# Fitting a nanobody to a helical surface

A helical surface poses a mixed chemical problem: a binder must cover nonpolar patches without stranding the polar and charged groups between them. The site here, on a DUF2383 domain-containing protein from Ruminococcus, sets glycine, alanine, leucine and methionine among threonine, lysine and glutamate. The binder is a nanobody (VHH) of 113 residues, whose binding loops are called CDR1, CDR2 and CDR3.

Target sequence: MTSQEQHVLDEFYKNAVMGADATSTILPKADHPDLRQELCKQLEFYQSRKEEIRSQMQQAHVQPVQQSDMAKFWANANIQLHCLGGASANEIAKLMLKGTNTGVVQLTEVLHNSPDISDQLKRQGKAFVRHEEAYMERLKAYL

Starting nanobody: QVQLQESGGGLVQPGGSLRLSCAASGTIDSFIAAGWYRQAPGKERELVASIFLRGLTEYAESVEGRFTISRDNVKNTLYLQMNSLKPEDTAMYYCRDRLYESWGQGTQVTVSS

Folding the sequences together gives this model.
């Protein structure tokens, strides 16, 4: 694995981690059942991407970029401890669109700046972006 | 019922530092999208700093590089670290939760030579 490929996988992993953390944090606040279902599906997507990328790094004998232990602890404790506060579906959608778009920009930039990576990594990154764009389109229904 | 409480304001000399805190309670049990605003006498309330999901932060141009917004969701507290304070930073500072559209009562910051 080249150093450029390692950087790309690091960026994919960070994006998936941040997406999972954001989604799991906001999920208990969603009262709208269709939106909550969408958020659950998206959380599963990010968790699956995290596991996929971690496996790729382990096979290449590379360690993924780590978040602080406190951030991991907080995310887990927050999900279990918080009661539902009814935030509007409109505000949740706005926040998730803003955050997801930030992730799309970051993924797109890393792909453009990394032309010498394997075709498999290019396809993986593009599929990640396409999924996020489709998710953003579905979120617009709540604006 | 009061859900946001600011503290940490005071009188400081130019070039000094202050750290504002905003404690949340009740319905606001974590800061997901939040910000600090300020209002100087005779002026409209203006955005100073915002924090969003994925650690995204935004700053007013007048404070960028000098102020840092952060949050600690274990302590349920929003912070504003203010460095290199100037007299034009004198204002009442308000904490706002954007998810529930709630405001605190404000804390006064006065920067005088």
């Amino acid at each position: 694995m080249t150093s450029q490929e390692q950087h790309v996988l690091d960026e994919f992993y960070k994006n998936a981690v941040m997406g999972a953390d954001a989604t799991s944090t906001i999920l208990p606040k969603a009262d709208h059942p269709d939106l909550r279902q969408e958020l659950c599906k998206q959380l599963e997507f990010y968790q699956s991407r995290k596991e996929e990328i971690r496996s790729q790094m382990q096979q290449a004998h590379v360690q993924p970029v780590q978040q602080s232990d406190m951030a991991k602890f907080w995310a887990n404790a927050n999900i279990q401890l918080h009661c539902l506060g009814g935030a509007s579906a409109n505000e949740i959608a706005k926040l998730m669109l803003k955050g997801t778009n930030t992730g799309v920009v970051q993924l797109t930039e890393v792909l453009h700046n990394s032309p010498d990576i394997s075709d498999q990594l290019k396809r993986q990154g593009k599929a990640f972006v396409r999924h996020e764009e489709a998710y953003m389109e579905r979120l617009k229904a709540y604006l | 019922q009061v859900q946001l409480q600011e503290s940490g304001g005071g009188l400081v000399q130019p070039g000094g530092s202050l750290r504002l805190s905003c404690a949340a309670s009740g319905t606001i049990d974590s800061f997901i999208a939040a910000g600090w605003y300020r209002q100087a006498p005779g002026k409209e309330r203006e955005l100073v700093a915002s924090i969003f999901l994925r650690g995204l932060t935004e700053y007013a141009e007048s404070v960028e590089g000098r102020f840092t917004i952060s949050r600690d969701n274990v302590k349920n507290t929003l912070y504003l670290q203010m460095n290199s304070l100037k007299p034009e930073d004198t204002a009442m500072y308000y904490c706002r939760d954007r998810l529930y559209e709630s405001w605190g009562q404000g804390t006064q910051v006065t920067v005088s030579s």

Every structure, and every gain, loss or tie in binding, is computed rather than measured. Residues are numbered sequentially along each chain, not by an antibody scheme. Each mutant is made from the best design so far, the baseline, and compared with it.

## The CDR1 and CDR2 surface

Is the L56Q mutant predicted to be a stronger binder?

Result: No, it is predicted to be weaker. In the starting design, CDR2 residue L56 rests against target K98, whose charged tip sits on a hydrocarbon stem. Polar glutamine may cover that stem less well, but the mutant has no reliable pose to confirm this.

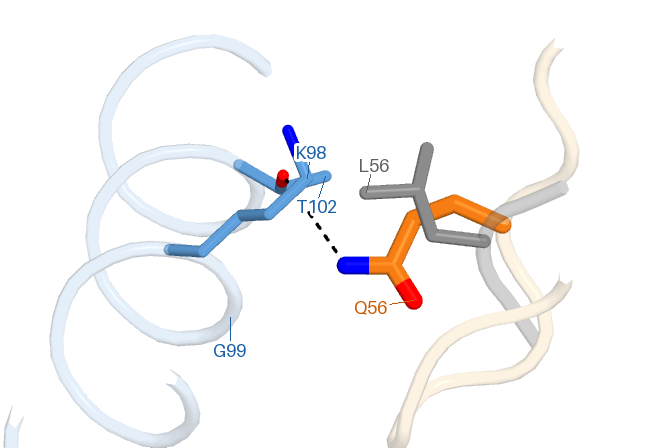
L56Q near target K98, G99 and T102, with the old side chain gray, the new one orange and target residues blue. The close-ups each come from a single predicted structure, whose polar contacts are dashed; the text counts only contacts that most of the models share.

If D29T were made, would predicted binding suffer?

Result: Yes, it would. D29, in CDR1, forms a salt bridge with target K29 and meets target H82 through packing and a backbone hydrogen bond. Threonine is uncharged, so losing the salt bridge is a plausible cause, although the mutant's placement is uncertain.

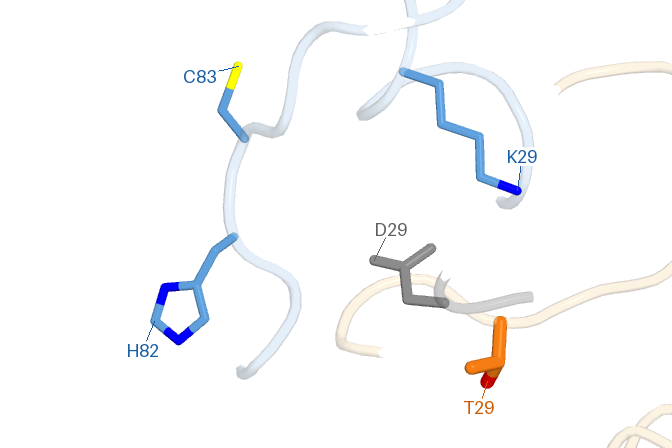
D29T beside target K29, H82 and C83.

Which label fits the predicted effect of D29Y: beneficial, detrimental or neutral?

Result: Detrimental. Tyrosine also removes the charge that pairs with target K29, and adds a bulky ring. No dependable pose emerges, but extra surface apparently cannot replace what aspartate offers in this baseline.

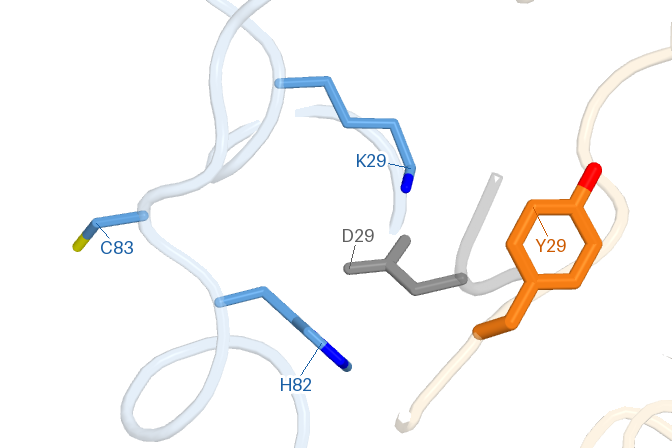
D29Y beside target K29, H82 and C83.

In the model, does R54M tighten or loosen the complex?

Result: It loosens it greatly. R54, in CDR2, lies against target M18 and G99, hydrogen-bonds to target Y46 and the G99 backbone, and forms a salt bridge with target E132. Methionine is long and flexible but has neither the charge nor the side-chain hydrogen-bond donors. That probably explains the loss, though the mutant cannot be placed with confidence.

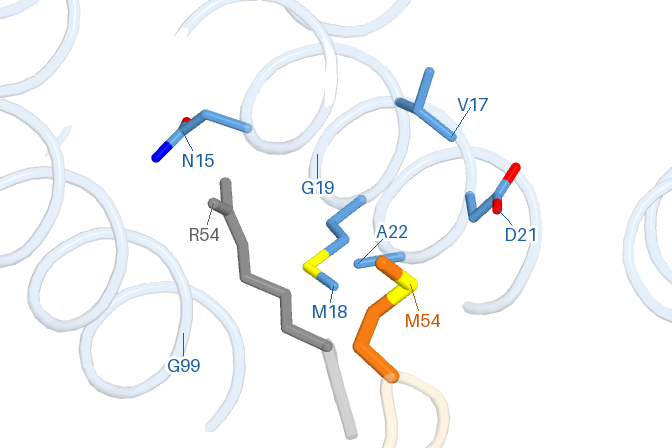
R54M laid onto the baseline pose, near target N15, M18, A22 and G99.

Is the I32V mutant a stronger binder in the model?

Result: Yes, it is predicted to be stronger. I32, in CDR1, touches target T25 and K29; valine, one carbon smaller, touches target I26 and K29. Both are nonpolar and branch close to the backbone, so the gain may reflect an easier fit against the helix. I32V joins the baseline.

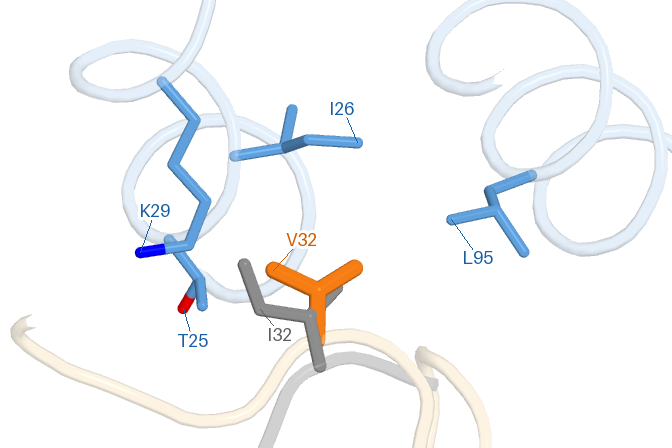
I32V among target T25, I26, K29 and L95.

If L53W were made, would modelled binding suffer?

Result: No, it is predicted to improve. L53, in CDR2, contacts target A22 and L95. Tryptophan spreads across target G19, A22, M96, G99 and T100 and hydrogen-bonds to the target L95 backbone. Glycine and alanine leave hollows on a helix, which the broad ring plausibly fills.

The pose also shifts. Binder D29 gains contact with target K72, binder V32 trades target K29 for A22 and L95, and binder R54 loses its hydrogen bond to target Y46 and its packing against target G99. The benefit may therefore involve more than the ring's own contacts. L53W is carried forward.

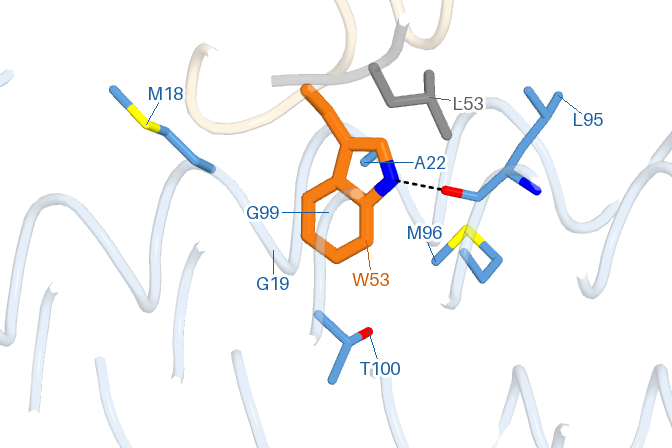
L53W among target G19, A22, L95, M96, G99 and T100.

## Around target L95 and along its helix

Is L99F predicted to be beneficial, detrimental or neutral?

Result: Detrimental. L99, in CDR3, nestles against target T25, I26 and K29. Phenylalanine keeps I26 and K29 and reaches target L95, but gives up T25. A flat ring may match this patch less well than a branched chain, even though both are hydrophobic.

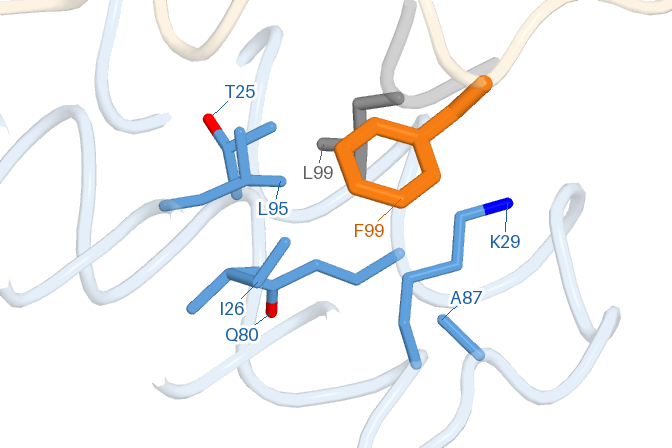
L99F near target T25, I26, K29 and L95.

Does F52Q tighten or loosen the modelled complex?

Result: It loosens it greatly. F52, in CDR2, covers target L95 and K98, whereas glutamine touches only L95. The salt bridge from binder E58 to target K98 also disappears, as does the packing of binder D29 against target K72 and of binder R54 against target N15. The ring may thus steady its neighbours as well as supplying contacts of its own.

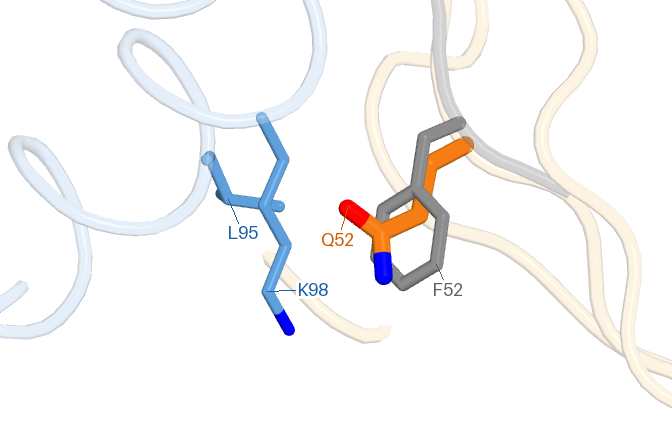
F52Q beside target L95 and K98.

Is the R54V mutant expected to bind more strongly?

Result: No, it is predicted to be far weaker. In the current pose, binder R54 runs along target N15, M18, T102 and G103. It hydrogen-bonds to target N15 and the backbones of N15 and G99, makes a backbone hydrogen bond with target Q106, and still pairs with target E132. The mutant gives no trustworthy pose, but short, nonpolar valine presumably lacks both the reach and the chemistry for this network.

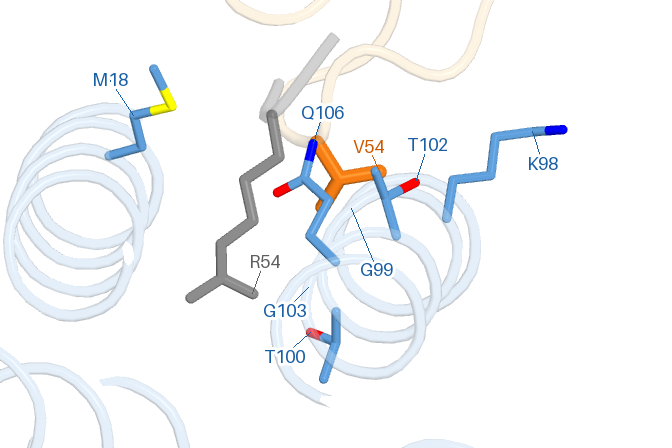
R54V laid onto the baseline pose, near target M18, G99, T102, G103 and Q106.

## The CDR1 edge and the lysine patches

If D29Q were made, would predicted binding suffer?

Result: No, the model has it improving. In this baseline, binder D29 only leans on target K72 and no longer has its salt bridge with target K29. Glutamine, longer and neutral, lies against target W74 instead. The charge may have become dispensable, leaving reach more useful. Threonine and tyrosine were tried on a different baseline, so they cannot be ranked directly against glutamine. D29Q joins I32V and L53W.

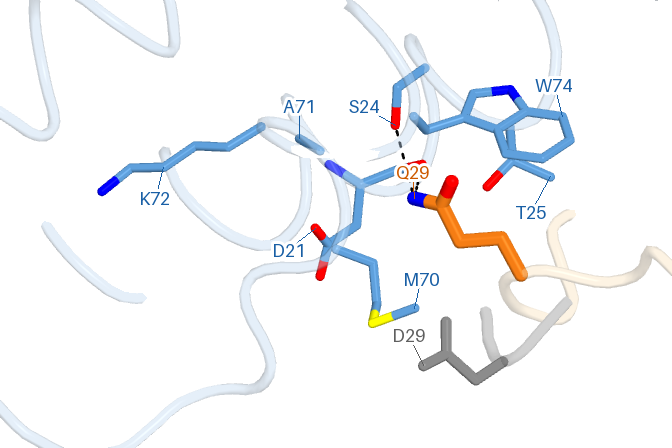
D29Q near target T25, K72 and W74.

With Q29 in the baseline, is the computed effect of L99F beneficial, detrimental or neutral?

Result: Detrimental. The ring again exchanges target T25 for L95 while keeping I26 and K29. This time binder S30 also loses its hydrogen bond to target T25, and binder Y100 its contact with target K29. A loss on both baselines strengthens the inference that the ring's shape is unsuitable.

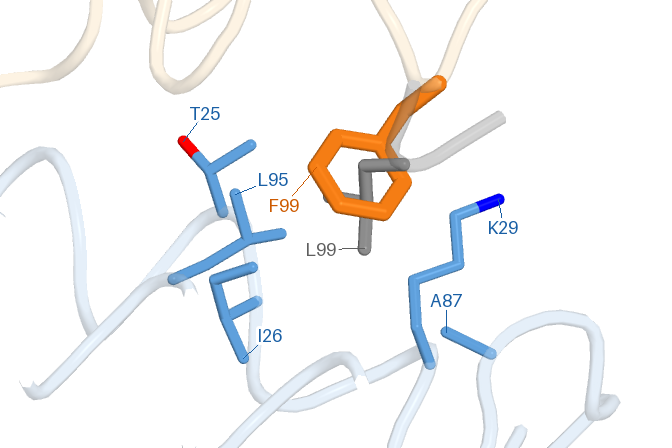
L99F near target T25, I26, K29, A87 and L95.

In the model, does F52Y tighten or loosen the complex?

Result: Neither; predicted binding is about the same. Like phenylalanine, tyrosine covers target L95 and K98, which suggests that the ring matters and the added hydroxyl is simply tolerated. Binder Y100 gains a hydrogen bond to the target T25 backbone, without evident benefit. The baseline keeps F52.

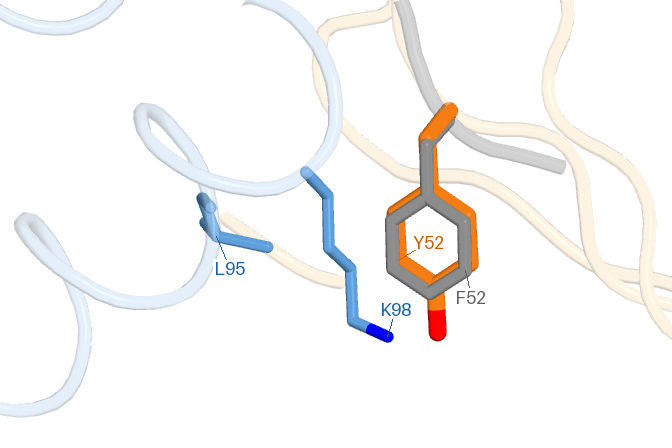
F52Y beside target L95 and K98.

Is the L99G mutant predicted to bind more strongly?

Result: No, the prediction is weaker binding. Without a side chain, binder position 99 stops packing against target T25, I26 and K29 and makes only a backbone hydrogen bond to K29. Binder Y100 also loses contact with that lysine. Lost nonpolar cover is a likely cause, and glycine may make CDR3 floppier too.

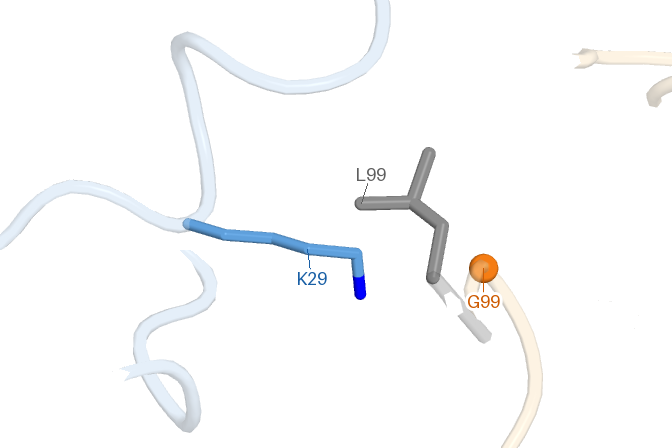
L99G beside target K29, with the baseline binder laid onto the mutant's pose.

If L99S were made, would computed binding suffer?

Result: Yes, it would. Serine likewise replaces leucine's packing with a backbone hydrogen bond to target K29, and a new contact between binder V32 and target I26 does not make up the difference. Since serine is less flexible than glycine, missing packing is the simpler explanation for both mutants.

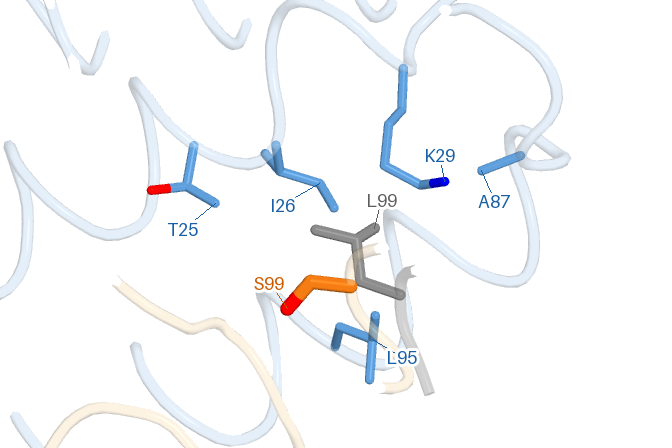
L99S near target T25, I26 and K29.

## Where CDR1 and CDR2 span the helices

Which label suits W53F in the model: beneficial, detrimental or neutral?

Result: Detrimental. Phenylalanine retains target A22, M96 and G99 but misses G19 and T100, and it has no ring NH to donate to the target L95 backbone. The hydrogen bond from binder S30 to target T25 goes too. Aromatic character alone seems insufficient, though this mutation cannot separate the value of tryptophan's size from that of its hydrogen bond.

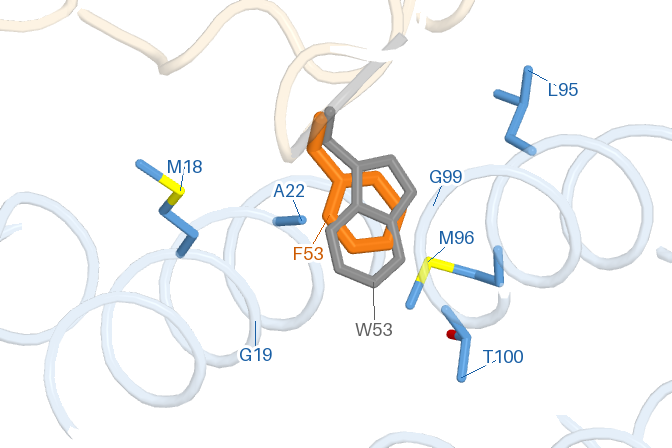
W53F among target G19, A22, L95, M96, G99 and T100.

Does S30A tighten or loosen the computed complex?

Result: Neither; modelled binding holds about steady. S30, in CDR1, hydrogen-bonds to target T25, while alanine makes no lasting contact. Nearby, binder V32 gains target I26 and loses L95. A hydrogen bond can be worth little when water would serve equally well, which may be the case here. S30 stays in the baseline.

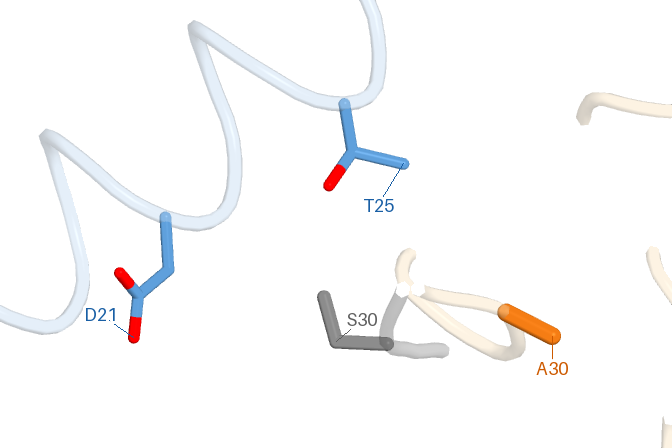
S30A beside target D21 and T25.

Is the R54F mutant a stronger binder in the model?

Result: No, it is predicted to be much weaker. Phenylalanine has bulk, but cannot reproduce arginine's side-chain hydrogen bonds to target N15 and G99 or its salt bridge with target E132. Its pose is unresolved. Taken with methionine and valine, it suggests that nonpolar surface is no substitute for arginine's charged tip.

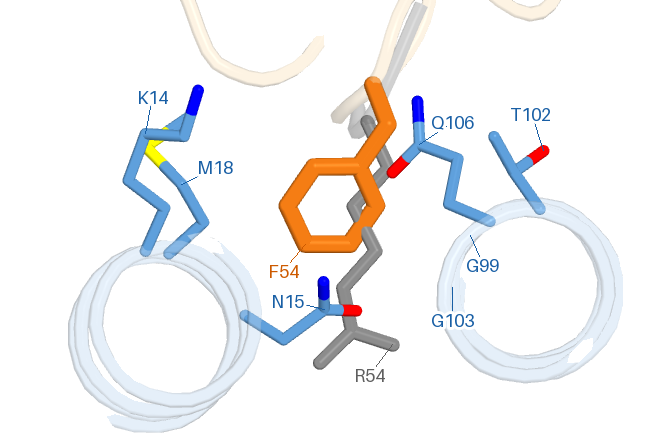
R54F near target N15, M18, G99, T102, G103 and Q106.

If V32Y were made, would predicted binding suffer?

Result: Yes, severely. Binder V32 sits among target A22, T25 and L95, where a tyrosine ring probably has too little room. The model finds no convincing placement for the mutant, so crowding remains an inference, but it agrees with the earlier preference for valine over isoleucine.

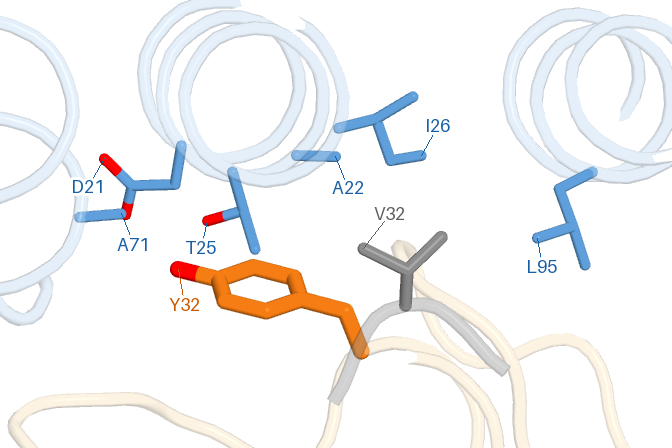
V32Y among target A22, T25, I26 and L95.

## What this target wants from a binder

The best design carries D29Q/I32V/L53W. It is predicted to bind far better than the starting nanobody, and its interface is modelled with confidence.

Final nanobody: QVQLQESGGGLVQPGGSLRLSCAASGTIQSFVAAGWYRQAPGKERELVASIFWRGLTEYAESVEGRFTISRDNVKNTLYLQMNSLKPEDTAMYYCRDRLYESWGQGTQVTVSS

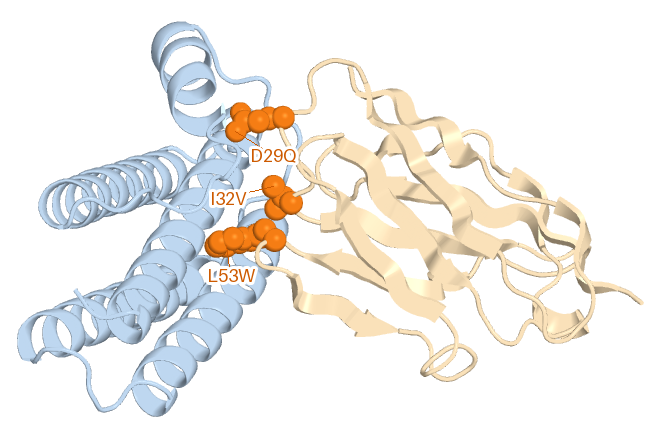
The whole final complex, with the target pale blue, the binder pale orange and the side chains that differ from the start as orange spheres.

The predictions favor an interface anchored by CDR2. Binder position 52 wants an aromatic ring, phenylalanine or tyrosine, over target L95 and K98. Position 53 wants tryptophan, which covers the surface around target G19, A22 and G99 and bonds to the backbone of L95. Position 54 wants arginine, reaching target N15 and E132. Alongside them, binder L56 rests on target K98 while binder E58 pairs with its charge.

In the other loops, the predictions favor a matched size and shape: compact valine at binder position 32, and leucine at 99 against target T25, I26 and K29. With V32 and W53 in place, glutamine at binder position 29 does better than aspartate and reaches target W74. Binder position 30 accepts serine or alanine.

The largest predicted losses come from a nonpolar replacement for binder R54, glutamine at 52 or a large ring at 32. The model also disfavors phenylalanine at 53, glutamine at 56, a ring or a very small residue at 99 and, in the starting design, threonine or tyrosine at 29.